Antibody variants against a bacterial STAS domain-containing protein

Target, a bacterial STAS domain-containing protein: MLKITSHHDPVRQDRSLLIEGRLAGPWVEELRTYCRRTCDDQLPCTRIDLSGVTFIDMDGKLLLTQLWQQGMELLASGCLTRCLVEDITKGSRTIPEGRHGDGTTCSRRSGLSQ

Starting antibody Fv, numbered sequentially along each chain: VH: QVQLQESGPGLVKPSETLSLTCTVSGFPVSNPAWHWVRQAPGKGLEWLGVILKKGRTLYNTPFTSRLTISVDTSKNQFSLKLSSVTAADTAVYYCARSQIFPFTHWGQGTLVTVSS VL: EIVLTQSPDFQSVTPKEKVTITCRASQSVSEDLHWYQQKPDQSPKLLIKHADILMSGIPSRFSGSGSGTDFTLTINSLEAEDAATYYCQQSYSSIDTFGQGTKLEIK

Predicted complex (target, then binder):
């Protein structure tokens, strides 16, 4: 089960998405369809909050990678989802920030960049 | 309101590098995605490539060795360089923007002729 | 690479008739198929996104349908201004591709 919520930000003139539950199986296509019908250039979807995601399969990760490549920011606050975001975004970096960090739990190589 | 305008030389000699710039108005170029598409005279549309977040690029397979797309945030522009051109590269070149997949904004196009 | 094959390549059509243009993908593109209209000496214009979502400002005589590999653009009562070349485009893969185009002329 996946719950998708969108929030209109009238100051930024954009939309953010909050997703909760399992991004897997048929729910991956549900999110894809939601983005197709909800996001446009006049009120673009600019952020997707993954904090409520409890599980993601390979198709879900591929969709999030596509959305990130198209300019959507991926937000996370938990260890699982932060590791997911790092995994998605690190493969696209062309110039690493110094050397890679020493990853620990969740394979977060740059999770301690603060 | 996003507006795109191509600029660059209309004539390029064979074996040289074709260079074009797209000037973006009304939206920051730092927020992707920015594409180049071309159309040979009397022919269909051909996608060349895209520049994404953090300078990541994807190029159509025939162009991977010859094409470079880059961004200049200080001028709010993105550019195309196509090396080793031949007469087959004669086309109208379009810059375009996508947000969540389709091309919603297009430049007016600029004809580039490759001839000696 | 996902190849998009449009049919027909060319069609001469009487005003007020229904026109159907098809786009077939070499593998599934889900609903990530978009339709563009291009008039002579103009940039392409997005008509329909994601198979069946009509863009704002586009006349309601245009509609789209399909999913997976087979897609259709329909013009339910052709107007003279609809004479143009129509392209499908897929964005399912990281490499975008266009169909070869369908040129519509008015009889």

All structures and binding outcomes here were predicted by computer, and none was measured.

1. The heavy L52D variant was predicted to bind about as tightly as the starting design, which remained the template. In CDR-H2, Leu52 had rested against target Gln69, whereas aspartate lay against target Trp68 and formed a salt bridge with Arg93. Light-chain contacts also shifted, and the new charge pair brought no net gain.

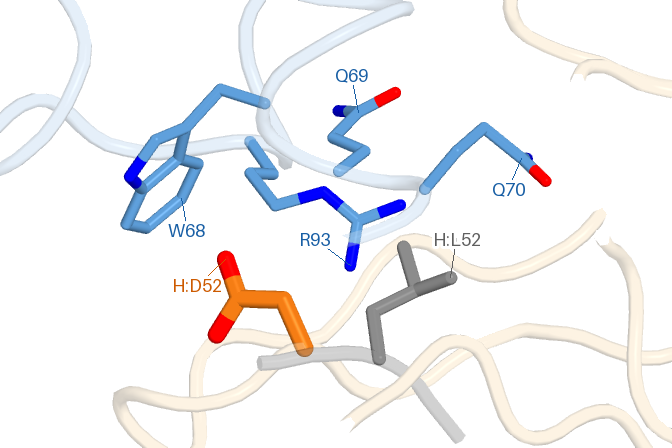
Heavy L52D, with the old side chain in gray, the new one in orange and target Trp68, Gln69, Gln70 and Arg93 in blue. Only one of the repeated predictions is pictured each time, with dashes for its possible hydrogen bonds; only those that persist from model to model count as bonds in the text.

2. With heavy F101W, predicted recognition of the target improved, and this design became the template. Phe101 in CDR-H3 had packed against target Gln70, while tryptophan brushed the helical target residues Arg32, Cys35, Gln66, Leu67 and Gln70. The larger ring may have spanned this surface better, although its contacts were light and some light-chain polar bonds to target Arg32 and Arg36 were lost.

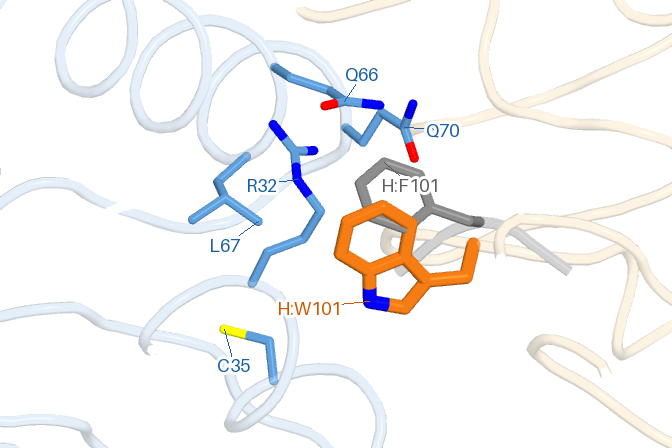
Heavy F101W with target Arg32, Cys35, Gln66, Leu67 and Gln70.

3. Light M55Q left the modelled hold on the target about as it was, and the template stayed. Met55 in CDR-L2 had only grazed Asp41 in a target loop. Glutamine made a hydrogen bond to it, perhaps worth little more than the bonds to water it replaced.

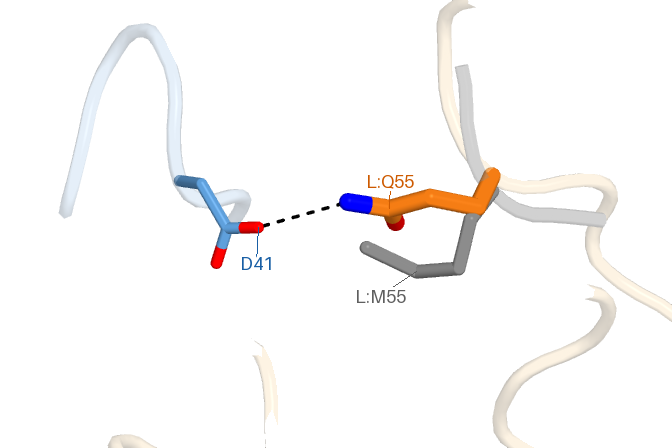
Light M55Q beside target Asp41.

4. In CDR-H1, heavy A33Y greatly weakened predicted binding and was dropped. Ala33 had sat just within reach of target Gln70. The variant could not be placed reliably on the target, so crowding by the much larger tyrosine was only a plausible explanation.

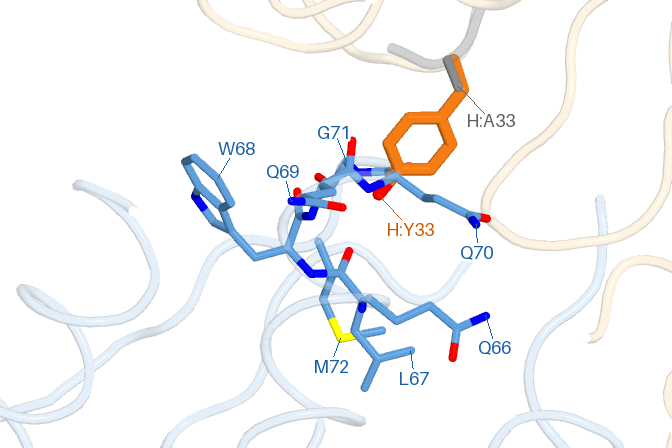
Heavy A33Y, laid onto the template's pose, with target Gln66 through Met72.

5. Light H50K was a large computed regression from the template. His50 in CDR-L2 had lain against target Arg36, and no dependable pose emerged with lysine. A positive charge would probably be unwelcome beside Arg36 and Arg37 on this target helix.

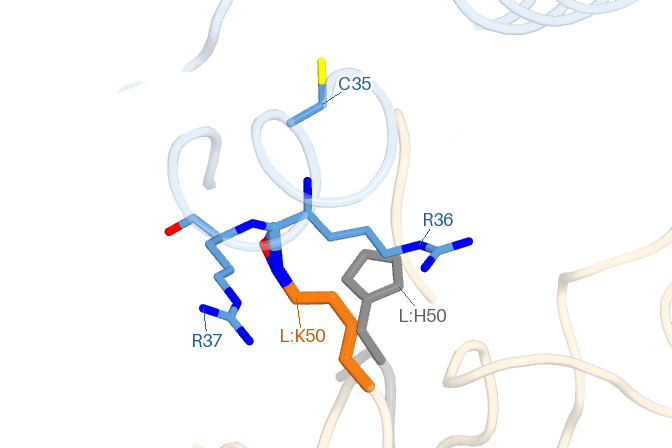
Light H50K with target Cys35, Arg36 and Arg37.

6. The light D32Y variant was predicted to bind far less tightly than the template. Asp32 in CDR-L1 had formed a salt bridge with target Arg36, which a bulky, neutral tyrosine could not reproduce. That loss likely contributed, though the new complex was too uncertain to interpret.

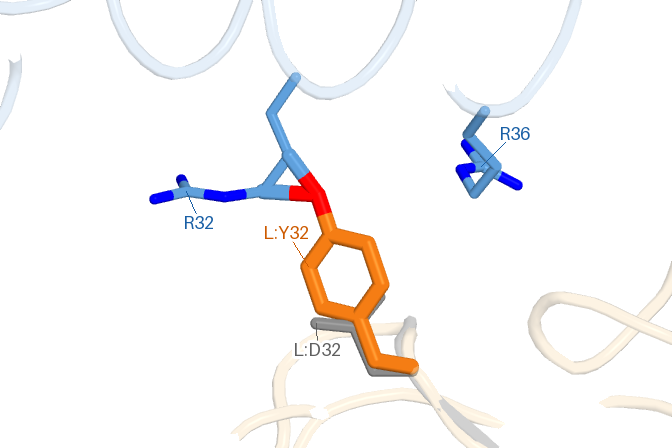
Light D32Y with target Arg32 and Arg36.

7. When heavy L52F was made, predicted recognition continued essentially unaltered, and leucine was kept. Phenylalanine packed against target Gln69 just as leucine had, so the aromatic ring appeared to add nothing at this CDR-H2 position.

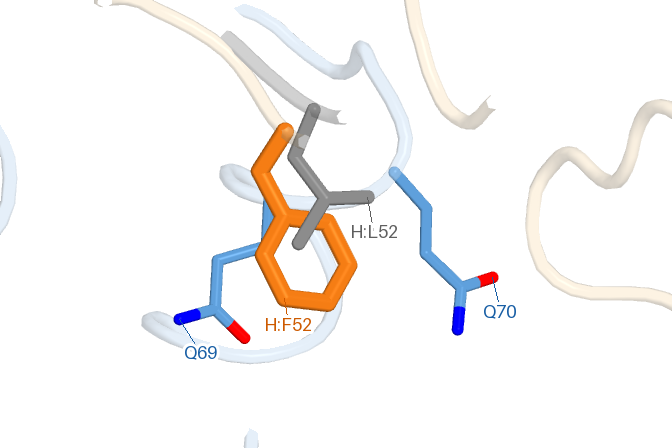
Heavy L52F beside target Gln69 and Gln70.

8. Heavy R56S, heavy F103I and light M55Q together left the modelled hold tighter, and all three entered the template. Heavy position 56 in CDR-H2 skimmed target Gln69 before and after, and heavy position 103 in CDR-H3 had no lasting contact either way. Light Gln55 had none either. Elsewhere, heavy Trp101 settled against target Arg32, Leu63 and Gln70, while hydrogen bonds from heavy Ile100 and Thr104 were lost. The benefit may have been indirect, through better seating of the tryptophan, but no single substitution could be credited.

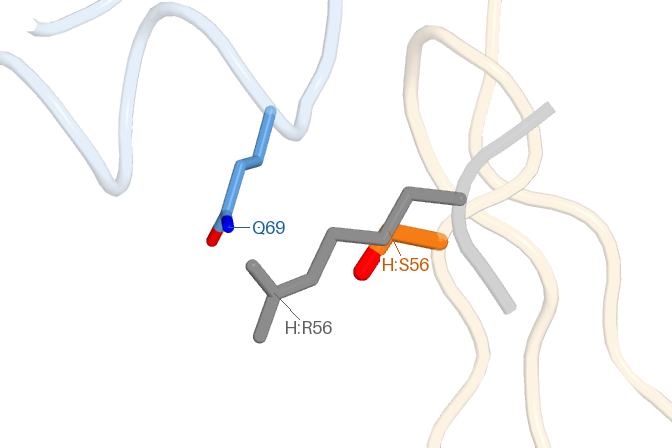
Heavy R56S beside target Gln69.

9. In CDR-H2, heavy K54F weakened predicted binding and was not kept. Both lysine and phenylalanine packed against target Trp68, so the local contacts did not explain the decline. Elsewhere, the light framework residue Lys49 lost its hydrogen bond to the backbone of target Cys39.

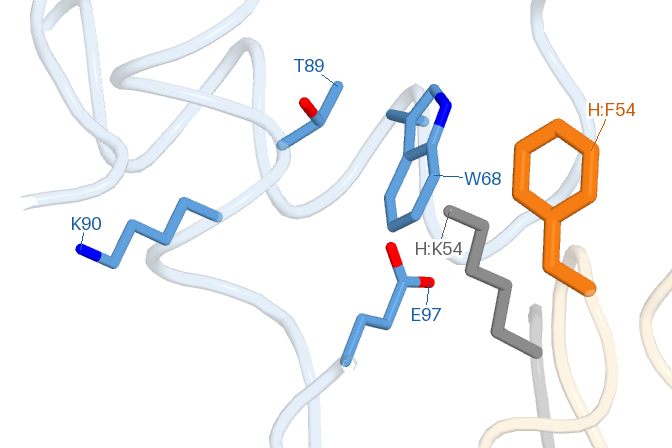
Heavy K54F with target Trp68, Thr89, Lys90 and Glu97.

10. Light S30T amounted to no clear computed change from the template, which was retained. Ser30 in CDR-L1 had made glancing contact with target Glu29 and Arg36. Threonine, which keeps a hydroxyl and adds a methyl group, formed a hydrogen bond to Arg36 without evident benefit.

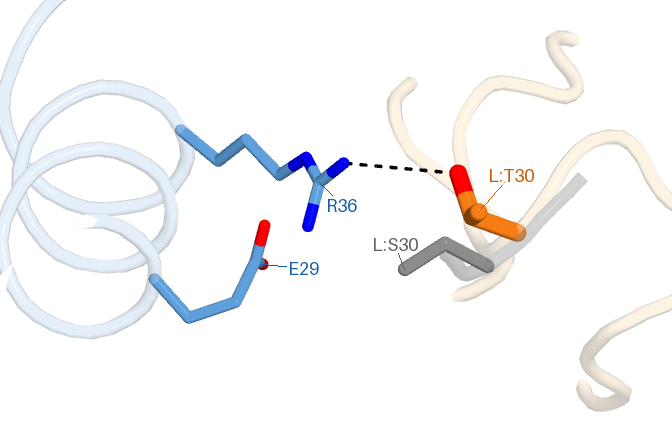
Light S30T with target Glu29 and Arg36.

11. The variant combining heavy A33Y, Q99F and T104K was predicted to bind far less tightly than the template and had no reliable pose. In CDR-H3, Gln99 had hydrogen-bonded to the backbone of target Cys45, and Thr104 had rested on target Asp41. A33Y, near target Gln70, had already been very damaging alone and could have explained the result, leaving the other two substitutions unresolved.

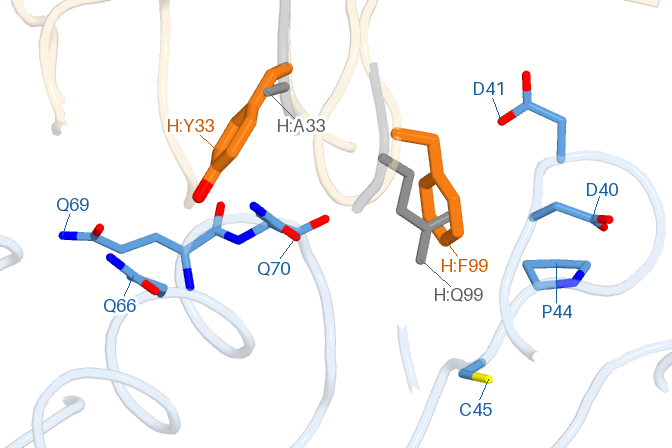
Heavy Q99F and A33Y with target Asp40, Asp41, Pro44, Cys45, Gln66, Gln69 and Gln70.

12. With heavy W101H, predicted recognition deteriorated, and tryptophan stayed. Trp101 had packed against target Arg32, Leu63, Leu67 and Gln70, whereas histidine merely grazed target Arg36. The smaller, more polar ring presumably could not cover the two leucines. Light Glu31 also lost its packing against target Arg36, although heavy Ile100 gained contact with target Met72.

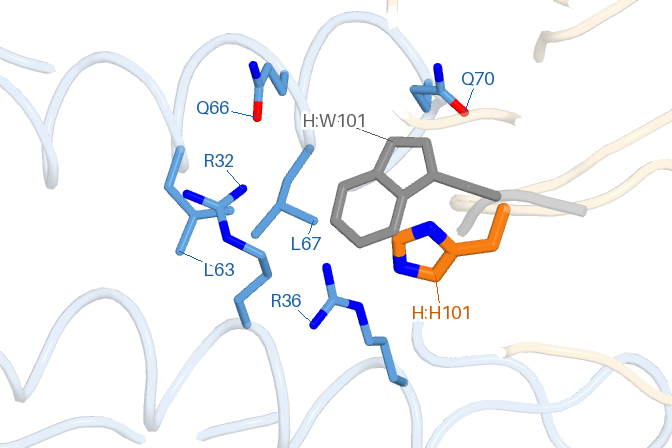
Heavy W101H with target Arg32, Arg36, Leu63, Gln66, Leu67 and Gln70.

13. Heavy Q99G left the modelled hold much looser than the template's. Glycine gave up the hydrogen bond to the backbone of target Cys45 and only brushed target Gln70, against which heavy Trp101 no longer packed. Removing the side chain may also have made CDR-H3 too flexible to present the tryptophan well.

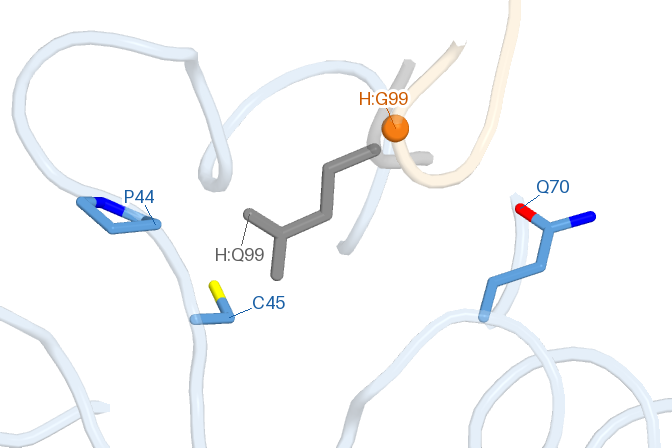
Heavy Q99G with target Pro44, Cys45 and Gln70.

14. In CDR-H2, heavy L52E left predicted binding about the same and was not adopted. Glutamate preserved leucine's packing against target Gln69 and added a hydrogen bond to target Gln70. With aliphatic, aromatic and acidic residues faring alike, the position appeared permissive.

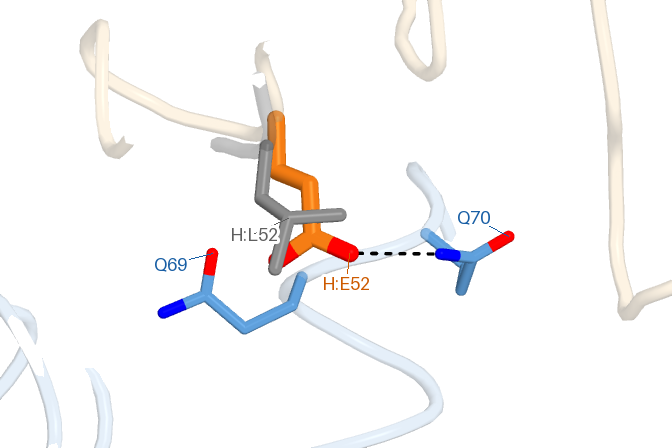
Heavy L52E beside target Gln69 and Gln70.

15. Heavy P32L was a large predicted step back from the template. Pro32 in CDR-H1 had fitted against target Gln70 and Gly71, where a helix gives way to a loop. Leucine made only faint contact with them, and heavy Lys53 lost its packing against target Trp68. Proline's compact, rigid ring probably helped shape CDR-H1 for this close approach.

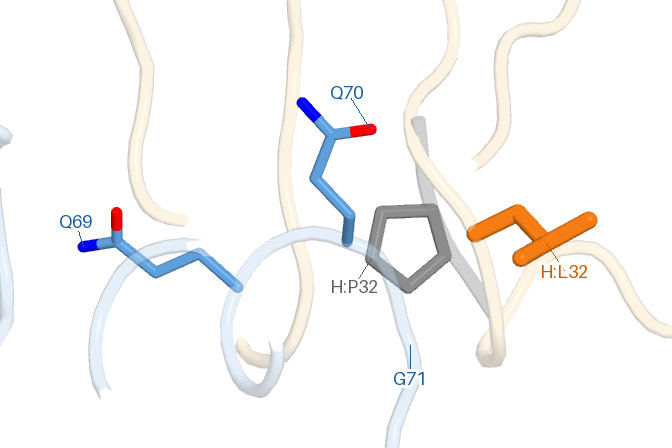
Heavy P32L with target Gln69, Gln70 and Gly71.

16. The light D32S variant was expected to bind less tightly than the template and was set aside. The salt bridge to target Arg36 became a hydrogen bond, and light Lys49 lost its bond to the backbone of target Cys39. Since both small serine and large tyrosine fell short of aspartate, the negative charge itself seemed to matter.

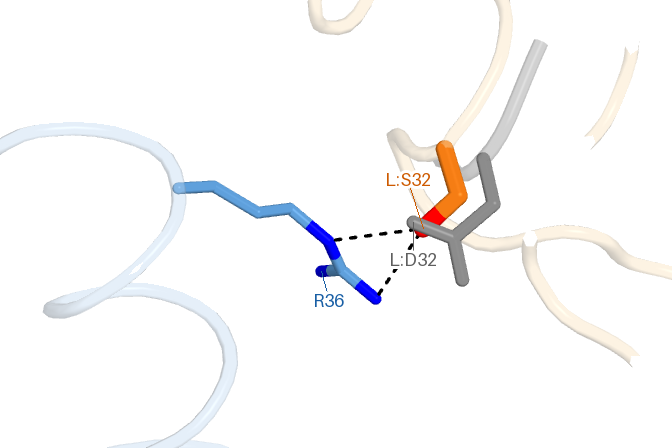
Light D32S beside target Arg36.

17. When heavy K54G was made, predicted recognition improved, and this design became the template. Glycine gave up most of lysine's contact with target Trp68, and heavy Pro32 eased off target Gln70. However, heavy Trp101 gained packing against target Arg36, and light Glu31 gained a salt bridge to target Arg37. Given the decline with phenylalanine, less bulk or a freer backbone here may have let the antibody seat better.

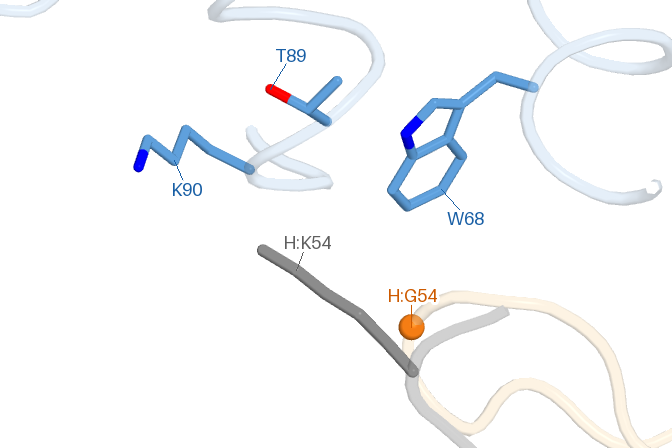
Heavy K54G with target Trp68, Thr89 and Lys90.

18. Heavy P32E, heavy S56R and light D52S together left the modelled hold far looser, and none was kept. Heavy Glu32 lost proline's close fit against target Gly71, and heavy Arg56 only skimmed target Gln69 and Ser92. In CDR-L2, Ser52 lost aspartate's salt bridge to target Arg37. The contacts gained in design 17 also disappeared. Losing the proline and the acid both plausibly hurt, but their effects could not be separated.

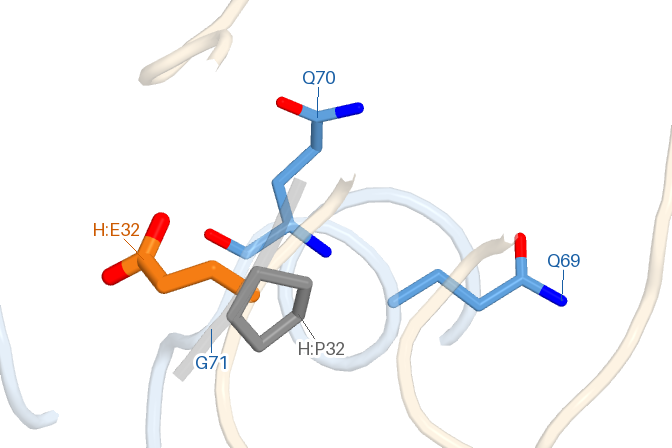
Heavy P32E with target Gln69, Gln70 and Gly71.

Design 17 was the best overall, carrying heavy K54G, R56S, F101W and F103I with light M55Q. It was predicted to bind far better than the starting design, and its interface was modelled with confidence.

Its sequence: VH: QVQLQESGPGLVKPSETLSLTCTVSGFPVSNPAWHWVRQAPGKGLEWLGVILKGGSTLYNTPFTSRLTISVDTSKNQFSLKLSSVTAADTAVYYCARSQIWPITHWGQGTLVTVSS VL: EIVLTQSPDFQSVTPKEKVTITCRASQSVSEDLHWYQQKPDQSPKLLIKHADILQSGIPSRFSGSGSGTDFTLTINSLEAEDAATYYCQQSYSSIDTFGQGTKLEIK

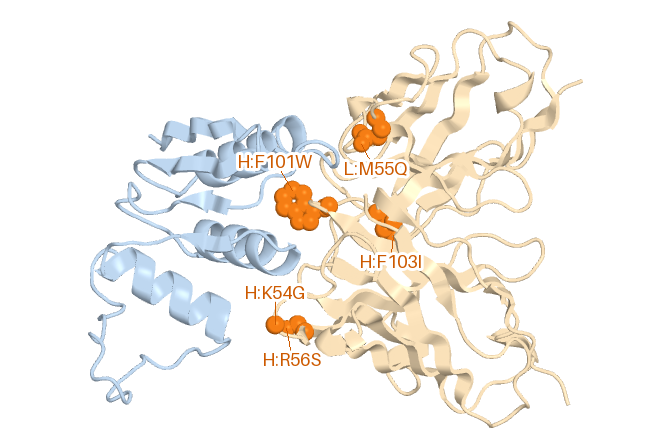
The whole final complex, with the target in pale blue, the antibody in pale orange and side chains that differ from the start as orange spheres.

The predictions favored a binder that covered the target's helical surface with a large aromatic residue and met its arginines with acids. Tryptophan at heavy 101 outperformed phenylalanine and histidine, finally lying against target Arg32, Arg36, Leu63, Leu67 and Gln70, with heavy Ile100 also covering Leu67. Light Glu31, Asp32 and Asp52 supplied the salt bridges to target Arg36 and Arg37, supported by packing from light His50 and Ile53. Among those acids, only Asp32 was tested alone.

Around target Trp68 to Gly71, the predictions favored compact heavy-chain residues: proline at 32, alanine at 33 and glycine at 54. Glutamine was strongly preferred to glycine at heavy 99. The changes to avoid were added bulk at heavy 32, 33 or 54, a smaller ring at heavy 101, lysine at light 50 and a neutral residue at light 32. Extra polar contacts from heavy 52, light 30 or light 55 were tolerated, but on their own they brought no predicted gain in binding.